Tuning a minibinder against a Nocardioides peptidase C39-like protein

The target is a peptidase C39-like domain-containing protein from Nocardioides, possibly a single domain of it: MSLSETGRLVLGRQLQQPDQRSCGAAVAVMAEALRNDGYARRLLAGGDEEFDREVFAMHRRLTGPVDATGSLQAPWLRIVGTPPWALARQLARRSDGRRVVPARFRPGSAWAAMTASLARGELVPAYVGNRRLPRHVVLAVEQLEDAVRMYEPGSGRLVRATREEWTEGRLLLGGWREPWFVVSARR

The starting design is a 66-residue minibinder: KITRAILYAVQRVRLMGGYESREESIETLRESGFSDEEIELIFELVEKYKDLDPEELYDKLEELSN

Co-folded model of the target and the binder:
């Protein structure tokens, strides 16, 4: 599925995450906007202020009230802001289900899962970081020949990541080099 | 001495801990091509170093991988 005209306009606005812990929420808001023209038009009309409100609301939804996993979510809140299972559940509302695919020990398999999902029109959150930790979340929005176009919420810009950069741990996604996870379509 | 694949698998199990059951983690590792022997080692390392924070864990596992 190709991006709508409204979706391309939203991506062109270079909407930035409002704080360091909101990259996952910004990715989820962007993913909804790219799949829902009405929501996209609301963001365009309201600009940065509306985006910030939606990101803060999404962050609360993704990190929720404390439950059986709440105390286990605390390291993720400190490290990245949003646990990958929260994004998987959020995006599953628009697809046949989502899974968290590790990228560290099988980066080629994670790339394949991500690009297969993109080929079916499913947007893919990707977690990136350093050698020690995942630190940031980006959104894969379009497959190119040997690359993927990513919404990078730290800058609000679209960034091209090549398969070689991914597999060799040489990414430049918000300053982060190492892929950690993708949240891909289950199928 | 451990492989880098084992190092990364230990990191993954630790980061997904509490979200995934042990059985779910084992299935993921099996689907990723780890042998039963490797999976046993991965969980041994997870337990052995459970008190290290994620940065300390990486540094320790990196030491073991050299």
């Amino acid at each position: 599925m190709s991006l709508s005209e409204t979706g391309r306009l939203v991506l062109g606005r270079q909407l930035q995450q409002p704080d360091q812990r909101s990259c996952g929420a910004a990715v989820a808001v962007m993913a909804e906007a790219l799949r829902n023209d009405g929501y996209a038009r609301r963001l365009l009309a309201g600009g940065d202020e509306e985006f910030d409100r939606e990101v803060f609301a999404m962050h609360r939804r993704l990190t929720g009230p404390v439950d059986a996993t709440g105390s286990l979510q605390a390291p993720w809140l400190r490290i990245v802001g949003t646990p990958p299972w929260a994004l998987a559940r959020q995006l599953a509302r628009r697809s046949d289900g989502r899974r968290v695919v590790p990228a560290r020990f099988r980066p080629g398999s994670a790339w394949a899962a991500m690009t297969a999902s993109l080929a079916r029109g499913e947007l893919v959150p990707a977690y990136v970081g350093n050698r020690r930790l995942p630190r940031h979340v980006v959104l894969a929005v379009e497959q190119l020949e040997d690359a993927v176009r990513m919404y990078e919420p730290g800058s609000g810009r679209l960034v091209r990541a090549t398969r070689e950069e991914w597999t060799e741990g040489r990414l430049l996604l918000g300053g982060w080099r190492e892929p950690w996870f993708v949240v891909s379509a289950r199928r | 001495k451990i492989t880098r694949a084992i190092l990364y698998a230990v990191q993954r199990v630790r980061l997904m801990g509490g979200y995934e059951s042990r059985e779910e983690s084992i299935e993921t590792l099996r689907e990723s091509g780890f042998s039963d022997e490797e999976i046993e080692l991965i969980f041994e390392l997870v337990e052995k170093y459970k008190d290290l924070d994620p940065e300390e864990l990486y540094d320790k596992l990196e030491e073991l991988s050299n």

The site on the target combines hydrophobic residues, including W76, W85, P102, F105, L133, P134, W180 and F181, with arginines such as R99, R104, R106, R131 and R132. The binder's first helix covers much of the hydrophobic surface. Its second helix reaches target F105 and R106, and its fourth lies along target R131 to L133.

All structures and binding changes here come from computational modelling of the interface, not from measurement. Each mutant changes one binder residue in the working design, meaning the best design so far.

Problem: What does L15->S, in the first helix, do to binding?

Solution: Predicted affinity is far lower. Leucine nestles among target W76, P134, W180 and F181, with a backbone hydrogen bond to W76. The mutant has no reliable placement, probably because small, polar serine leaves that hydrophobic cluster unfilled.

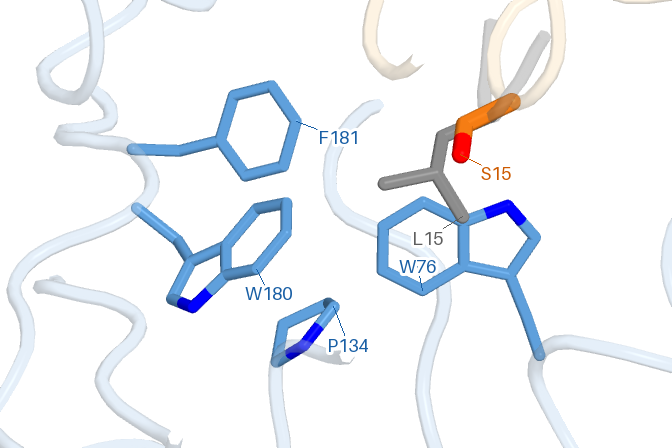
L15->S laid onto the earlier design's pose, with the old side chain gray, the new one orange, and target W76, P134, W180 and F181 blue. Only one of the repeated predictions is pictured each time, with dashes for its possible hydrogen bonds; the text counts only contacts that most of the models share.

Problem: How does F34->K fare in the loop after the second helix?

Solution: It comes out behind in the prediction. Binder F34 rests against target F105, and with lysine the binding arrangement becomes uncertain. A flexible, charged chain is likely a poor substitute for a ring meeting another ring.

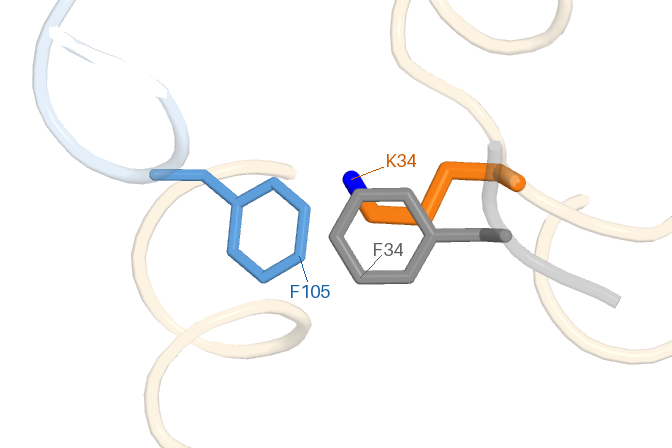
F34->K beside target F105.

Problem: What follows from D59->Q in the fourth helix?

Solution: The mutation is predicted to diminish binding. Aspartate forms a salt bridge with target R132, which neutral glutamine cannot reproduce. Losing that attraction may be why the mutant cannot be placed with confidence.

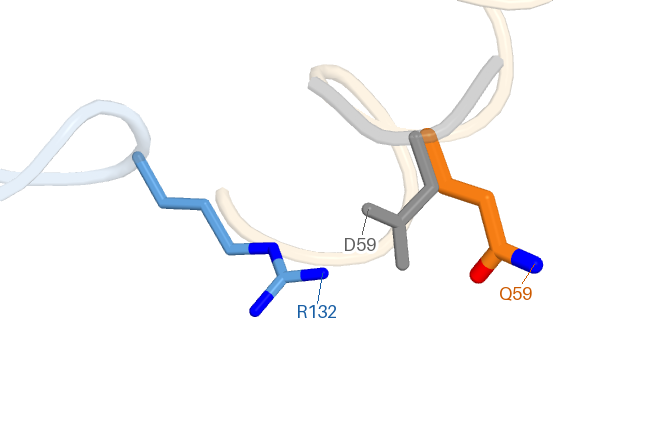
D59->Q beside target R132.

Problem: What happens with S32->Y in the second helix?

Solution: This is predicted to be advantageous. Tyrosine keeps serine's contact with target F105 and its backbone hydrogen bond to R106, and also lies against P102 and R106. Nearby, binder E31 gains a salt bridge with target R99. The broad ring plausibly covers surface that serine cannot reach, and Y32 joins the working design.

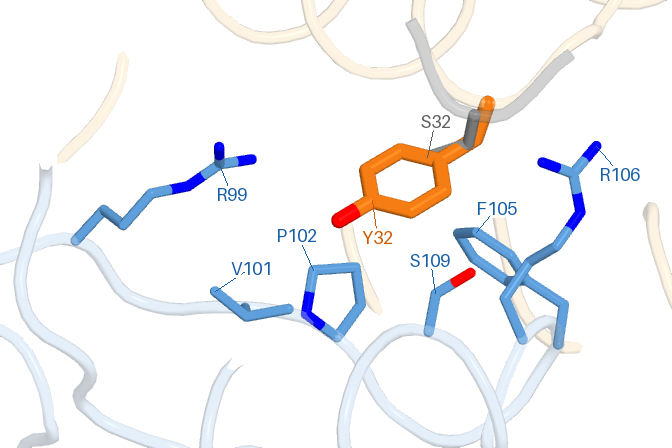
S32->Y with target R99, P102, F105 and R106.

Problem: How does the fourth helix respond to P54->W?

Solution: The mutant falls far behind in the prediction. Compact proline sits against target L133, while the tryptophan version has no dependable binding position. The large ring may crowd this part of the interface, or the helix may rely on proline's constrained backbone.

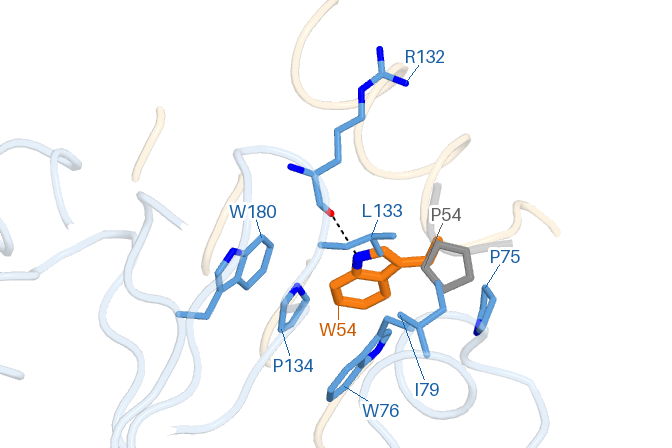
P54->W with target W76, L133, P134 and W180.

Problem: What is the effect of Y58->Q, a turn further along that helix?

Solution: It is predicted to be very damaging. Tyrosine lies against target R131 and R132, and the modelled complex becomes doubtful without it. Aromatic rings give arginines a flat face to rest on, which glutamine probably cannot match.

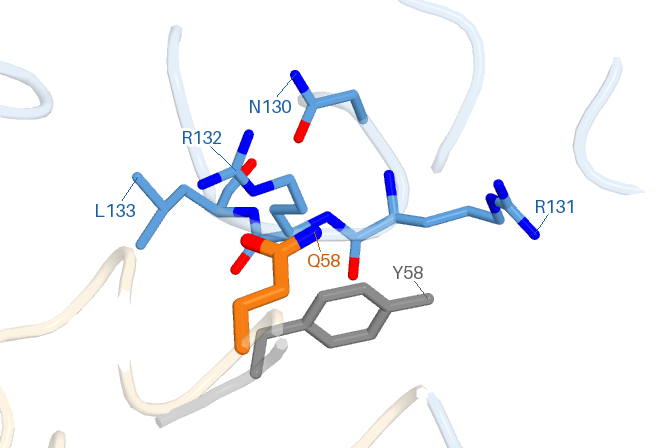
Y58->Q laid onto the earlier design's pose, with target R131, R132 and L133.

Problem: Where does L15->M, exchanging one hydrophobic side chain for another, leave the design?

Solution: Predicted binding is greatly diminished. Leucine's fit among target W76, P134, W180 and F181 gives way to an uncertain arrangement. Methionine is longer, unbranched and more flexible, which suggests that this spot needs a particular shape as well as hydrophobicity.

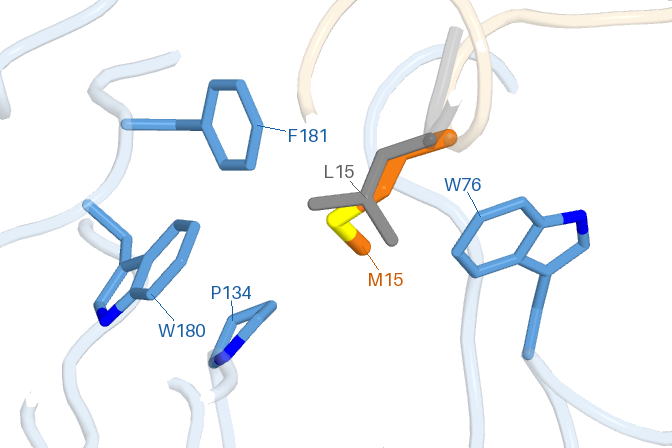
L15->M among target W76, P134, W180 and F181.

Problem: What comes of D59->E, which lengthens the acidic side chain by one carbon?

Solution: Predicted affinity is lower. Both aspartate and glutamate form the salt bridge with target R132, so the contacts do not explain the difference. Holding the longer, more mobile chain in place may carry a cost.

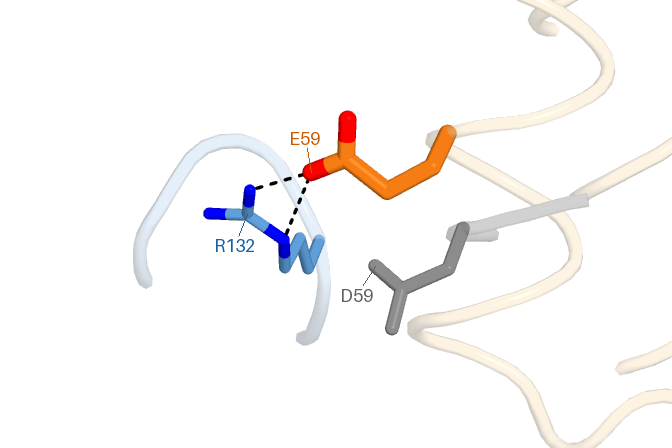
D59->E beside target R132.

Problem: How does Y19->Q perform in the loop after the first helix?

Solution: It is predicted to be harmful. Tyrosine leans on target W85, and the glutamine mutant has no well-defined position on the target. Losing the contact between two aromatic rings is a likely cause.

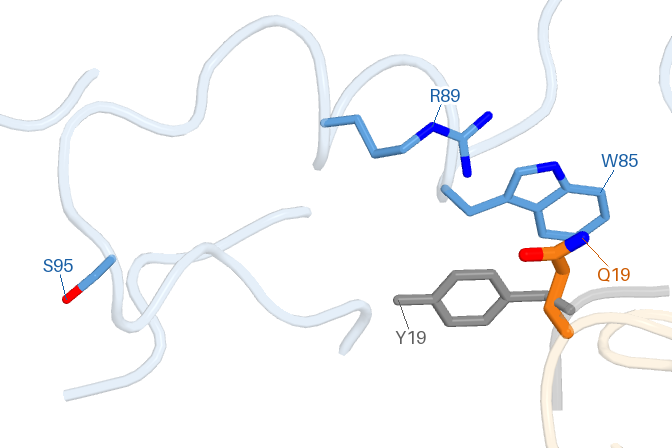
Y19->Q with target W85, R89 and S95.

Problem: What does Y32->L do in the second helix?

Solution: The mutant comes out behind the working design in the prediction. Tyrosine spans target P102, F105 and R106, whereas leucine yields no trustworthy complex. A shorter, aliphatic side chain probably cannot cover the same surface.

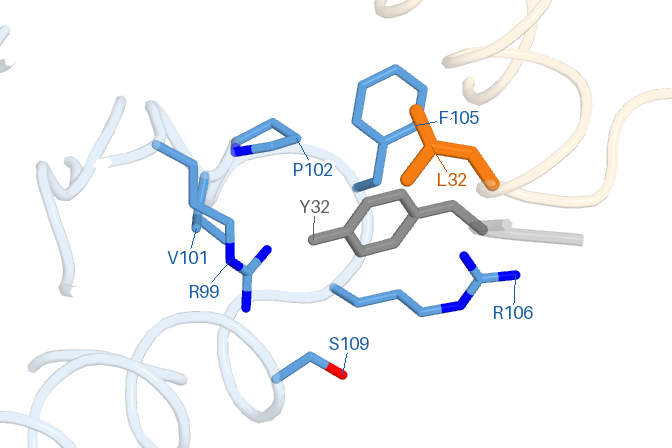
Y32->L with target P102, F105 and R106.

Problem: What happens when E62->K reverses a charge in the fourth helix?

Solution: Predicted affinity is much lower, and the binder's placement becomes unclear. Binder E62 has no consistent contact with the target, so direct contacts offer no explanation. Lysine may be repelled by the arginine-rich site, or may upset charge pairing within the binder.

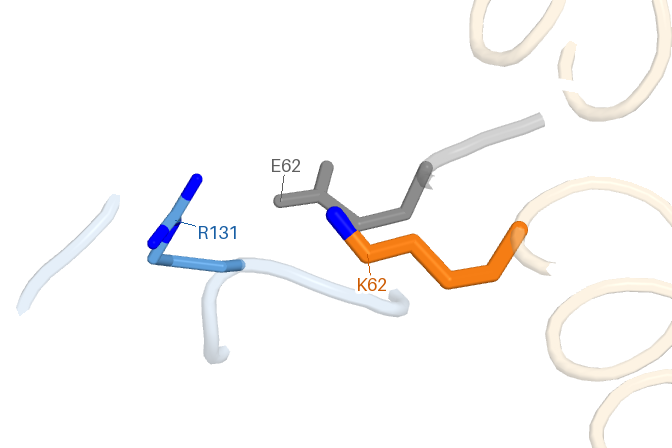
E62->K with target R131.

Problem: How does L15->Y, putting a ring in the first helix, turn out?

Solution: It is predicted to be severely harmful. Leucine's contacts with target W76, P134, W180 and F181 have no reliable counterpart in the mutant. Tyrosine may be too bulky for the space, and its hydroxyl would be costly to bury.

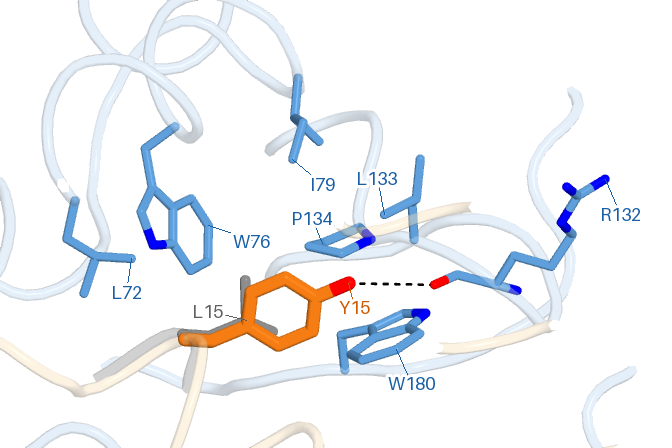
L15->Y with target L72, W76, P134 and W180.

Problem: What about Q11->F, one turn earlier in the same helix?

Solution: The prediction puts this mutant far behind. Glutamine sits against target W180, but phenylalanine leaves the binding geometry unresolved. The rigid ring may not fit, and it lacks the amide's ability to form hydrogen bonds.

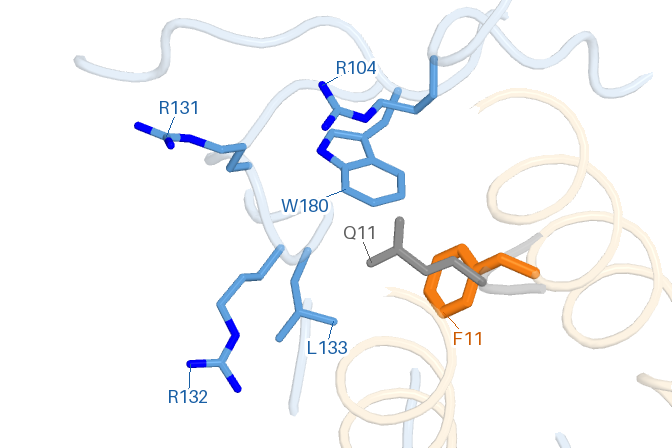
Q11->F with target R104, R132 and W180.

Problem: How does R12->M in the first helix affect binding?

Solution: It is predicted to be tolerated, with affinity about unchanged. Arginine touches target P102 and F105, and methionine keeps both while adding R104, W180 and F181. However, the salt bridge from binder E31 to target R99 disappears, perhaps offsetting the extra packing. The mutation is not carried forward.

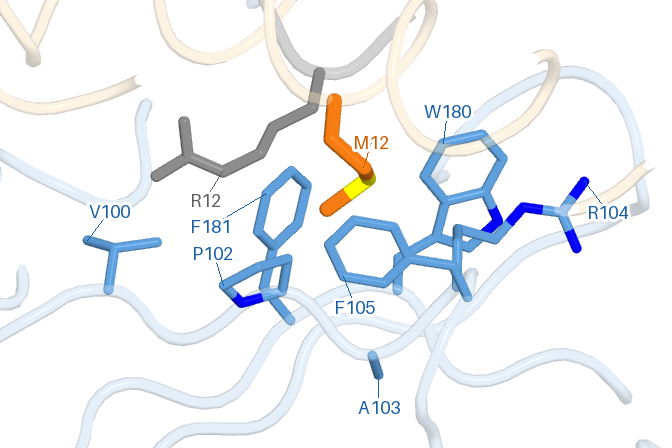
R12->M with target P102, R104, F105, W180 and F181.

Problem: What results from Y32->M in the second helix?

Solution: The mutation is predicted to diminish binding sharply. Tyrosine's contacts with target P102, F105 and R106 are replaced by no convincing arrangement. Methionine has reach but no flat face, so, together with the leucine mutant, this hints that the ring matters.

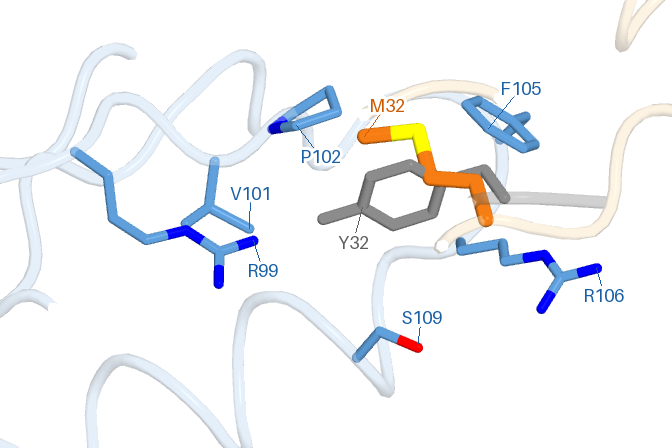
Y32->M with target P102, F105 and R106.

Problem: How does G33->E fare in the adjoining loop?

Solution: It comes out ahead in the prediction. Glycine only grazes target R106, while glutamate forms a salt bridge with it. Supplying an opposite charge probably accounts for the gain, and the working design now carries E33 alongside Y32.

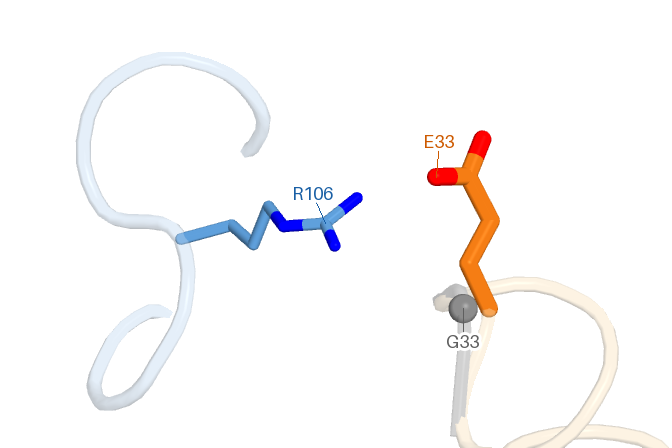
G33->E beside target R106.

Problem: What does R12->Y do in the first helix?

Solution: It is predicted to boost binding greatly, and Y12 enters the working design. Tyrosine keeps arginine's contacts with target P102 and F105 and adds F181. Binder A9 regains a contact with target F105 seen in the starting design, while binder Y32 loses its backbone hydrogen bond to target R106. Methionine also removed the positive charge and reached F181 without a predicted gain, so the ring's fit may be what counts, although that mutant lacked E33.

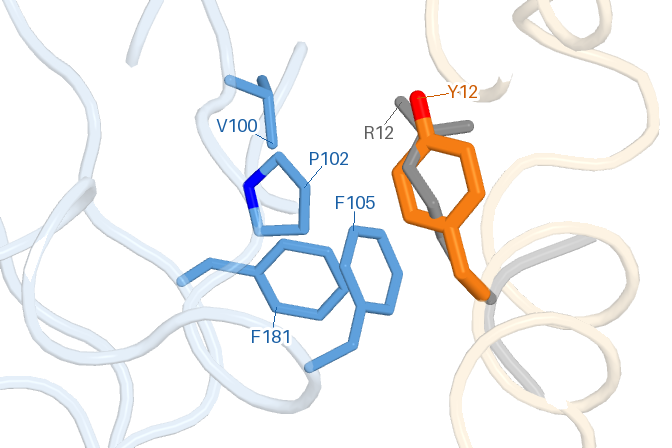
R12->Y with target V100, P102, F105 and F181.

The best design overall is R12->Y + S32->Y + G33->E, with a confidently modelled interface and far higher predicted affinity than the start: KITRAILYAVQYVRLMGGYESREESIETLREYEFSDEEIELIFELVEKYKDLDPEELYDKLEELSN

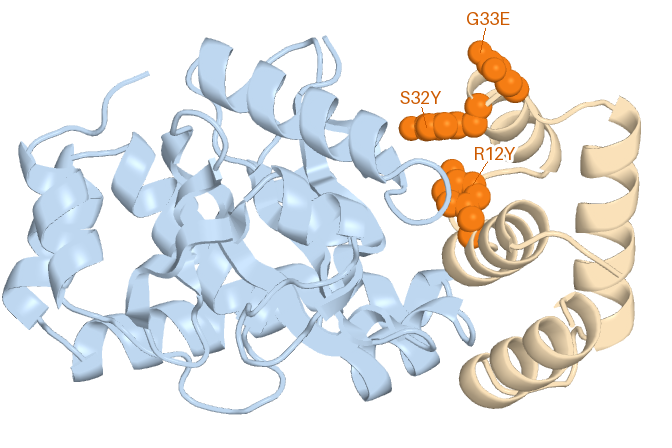
The whole final complex, with the target pale blue, the binder pale orange, and the side chains of R12->Y + S32->Y + G33->E as orange spheres.

Against this target, the predictions favor a closely fitted hydrophobic center. Binder position 15 calls for leucine against target W76, P134, W180 and F181, since serine, methionine and tyrosine all fall far behind. Binder Q11 and P54 are also best kept, and a large ring at either is heavily penalized. In the final model, Q11 both touches target W180 and hydrogen bonds to the backbone of target R132.

Around that center, the predictions favor aromatic side chains. Binder Y12, Y32 and F34 gather around target F105, with both tyrosines also reaching target P102. Binder Y19 meets target W85, and binder Y58 lies along target R131 and R132.

For the target's arginines, the predictions also favor acidic partners. Binder D59 pairs with target R132 and is preferred to both glutamate and glutamine. The final model also pairs binder E31 with target R99 and binder E55 with target R78, though neither position is tested by mutation. Binder E33 is predicted to help when introduced, but its bridge to target R106 is not among the final contacts. The changes to avoid, on these predictions, are reshaping the binder's L15, adding bulk at 11 or 54, trading its interface rings for non-aromatic chains, and placing lysine at 34 or 62.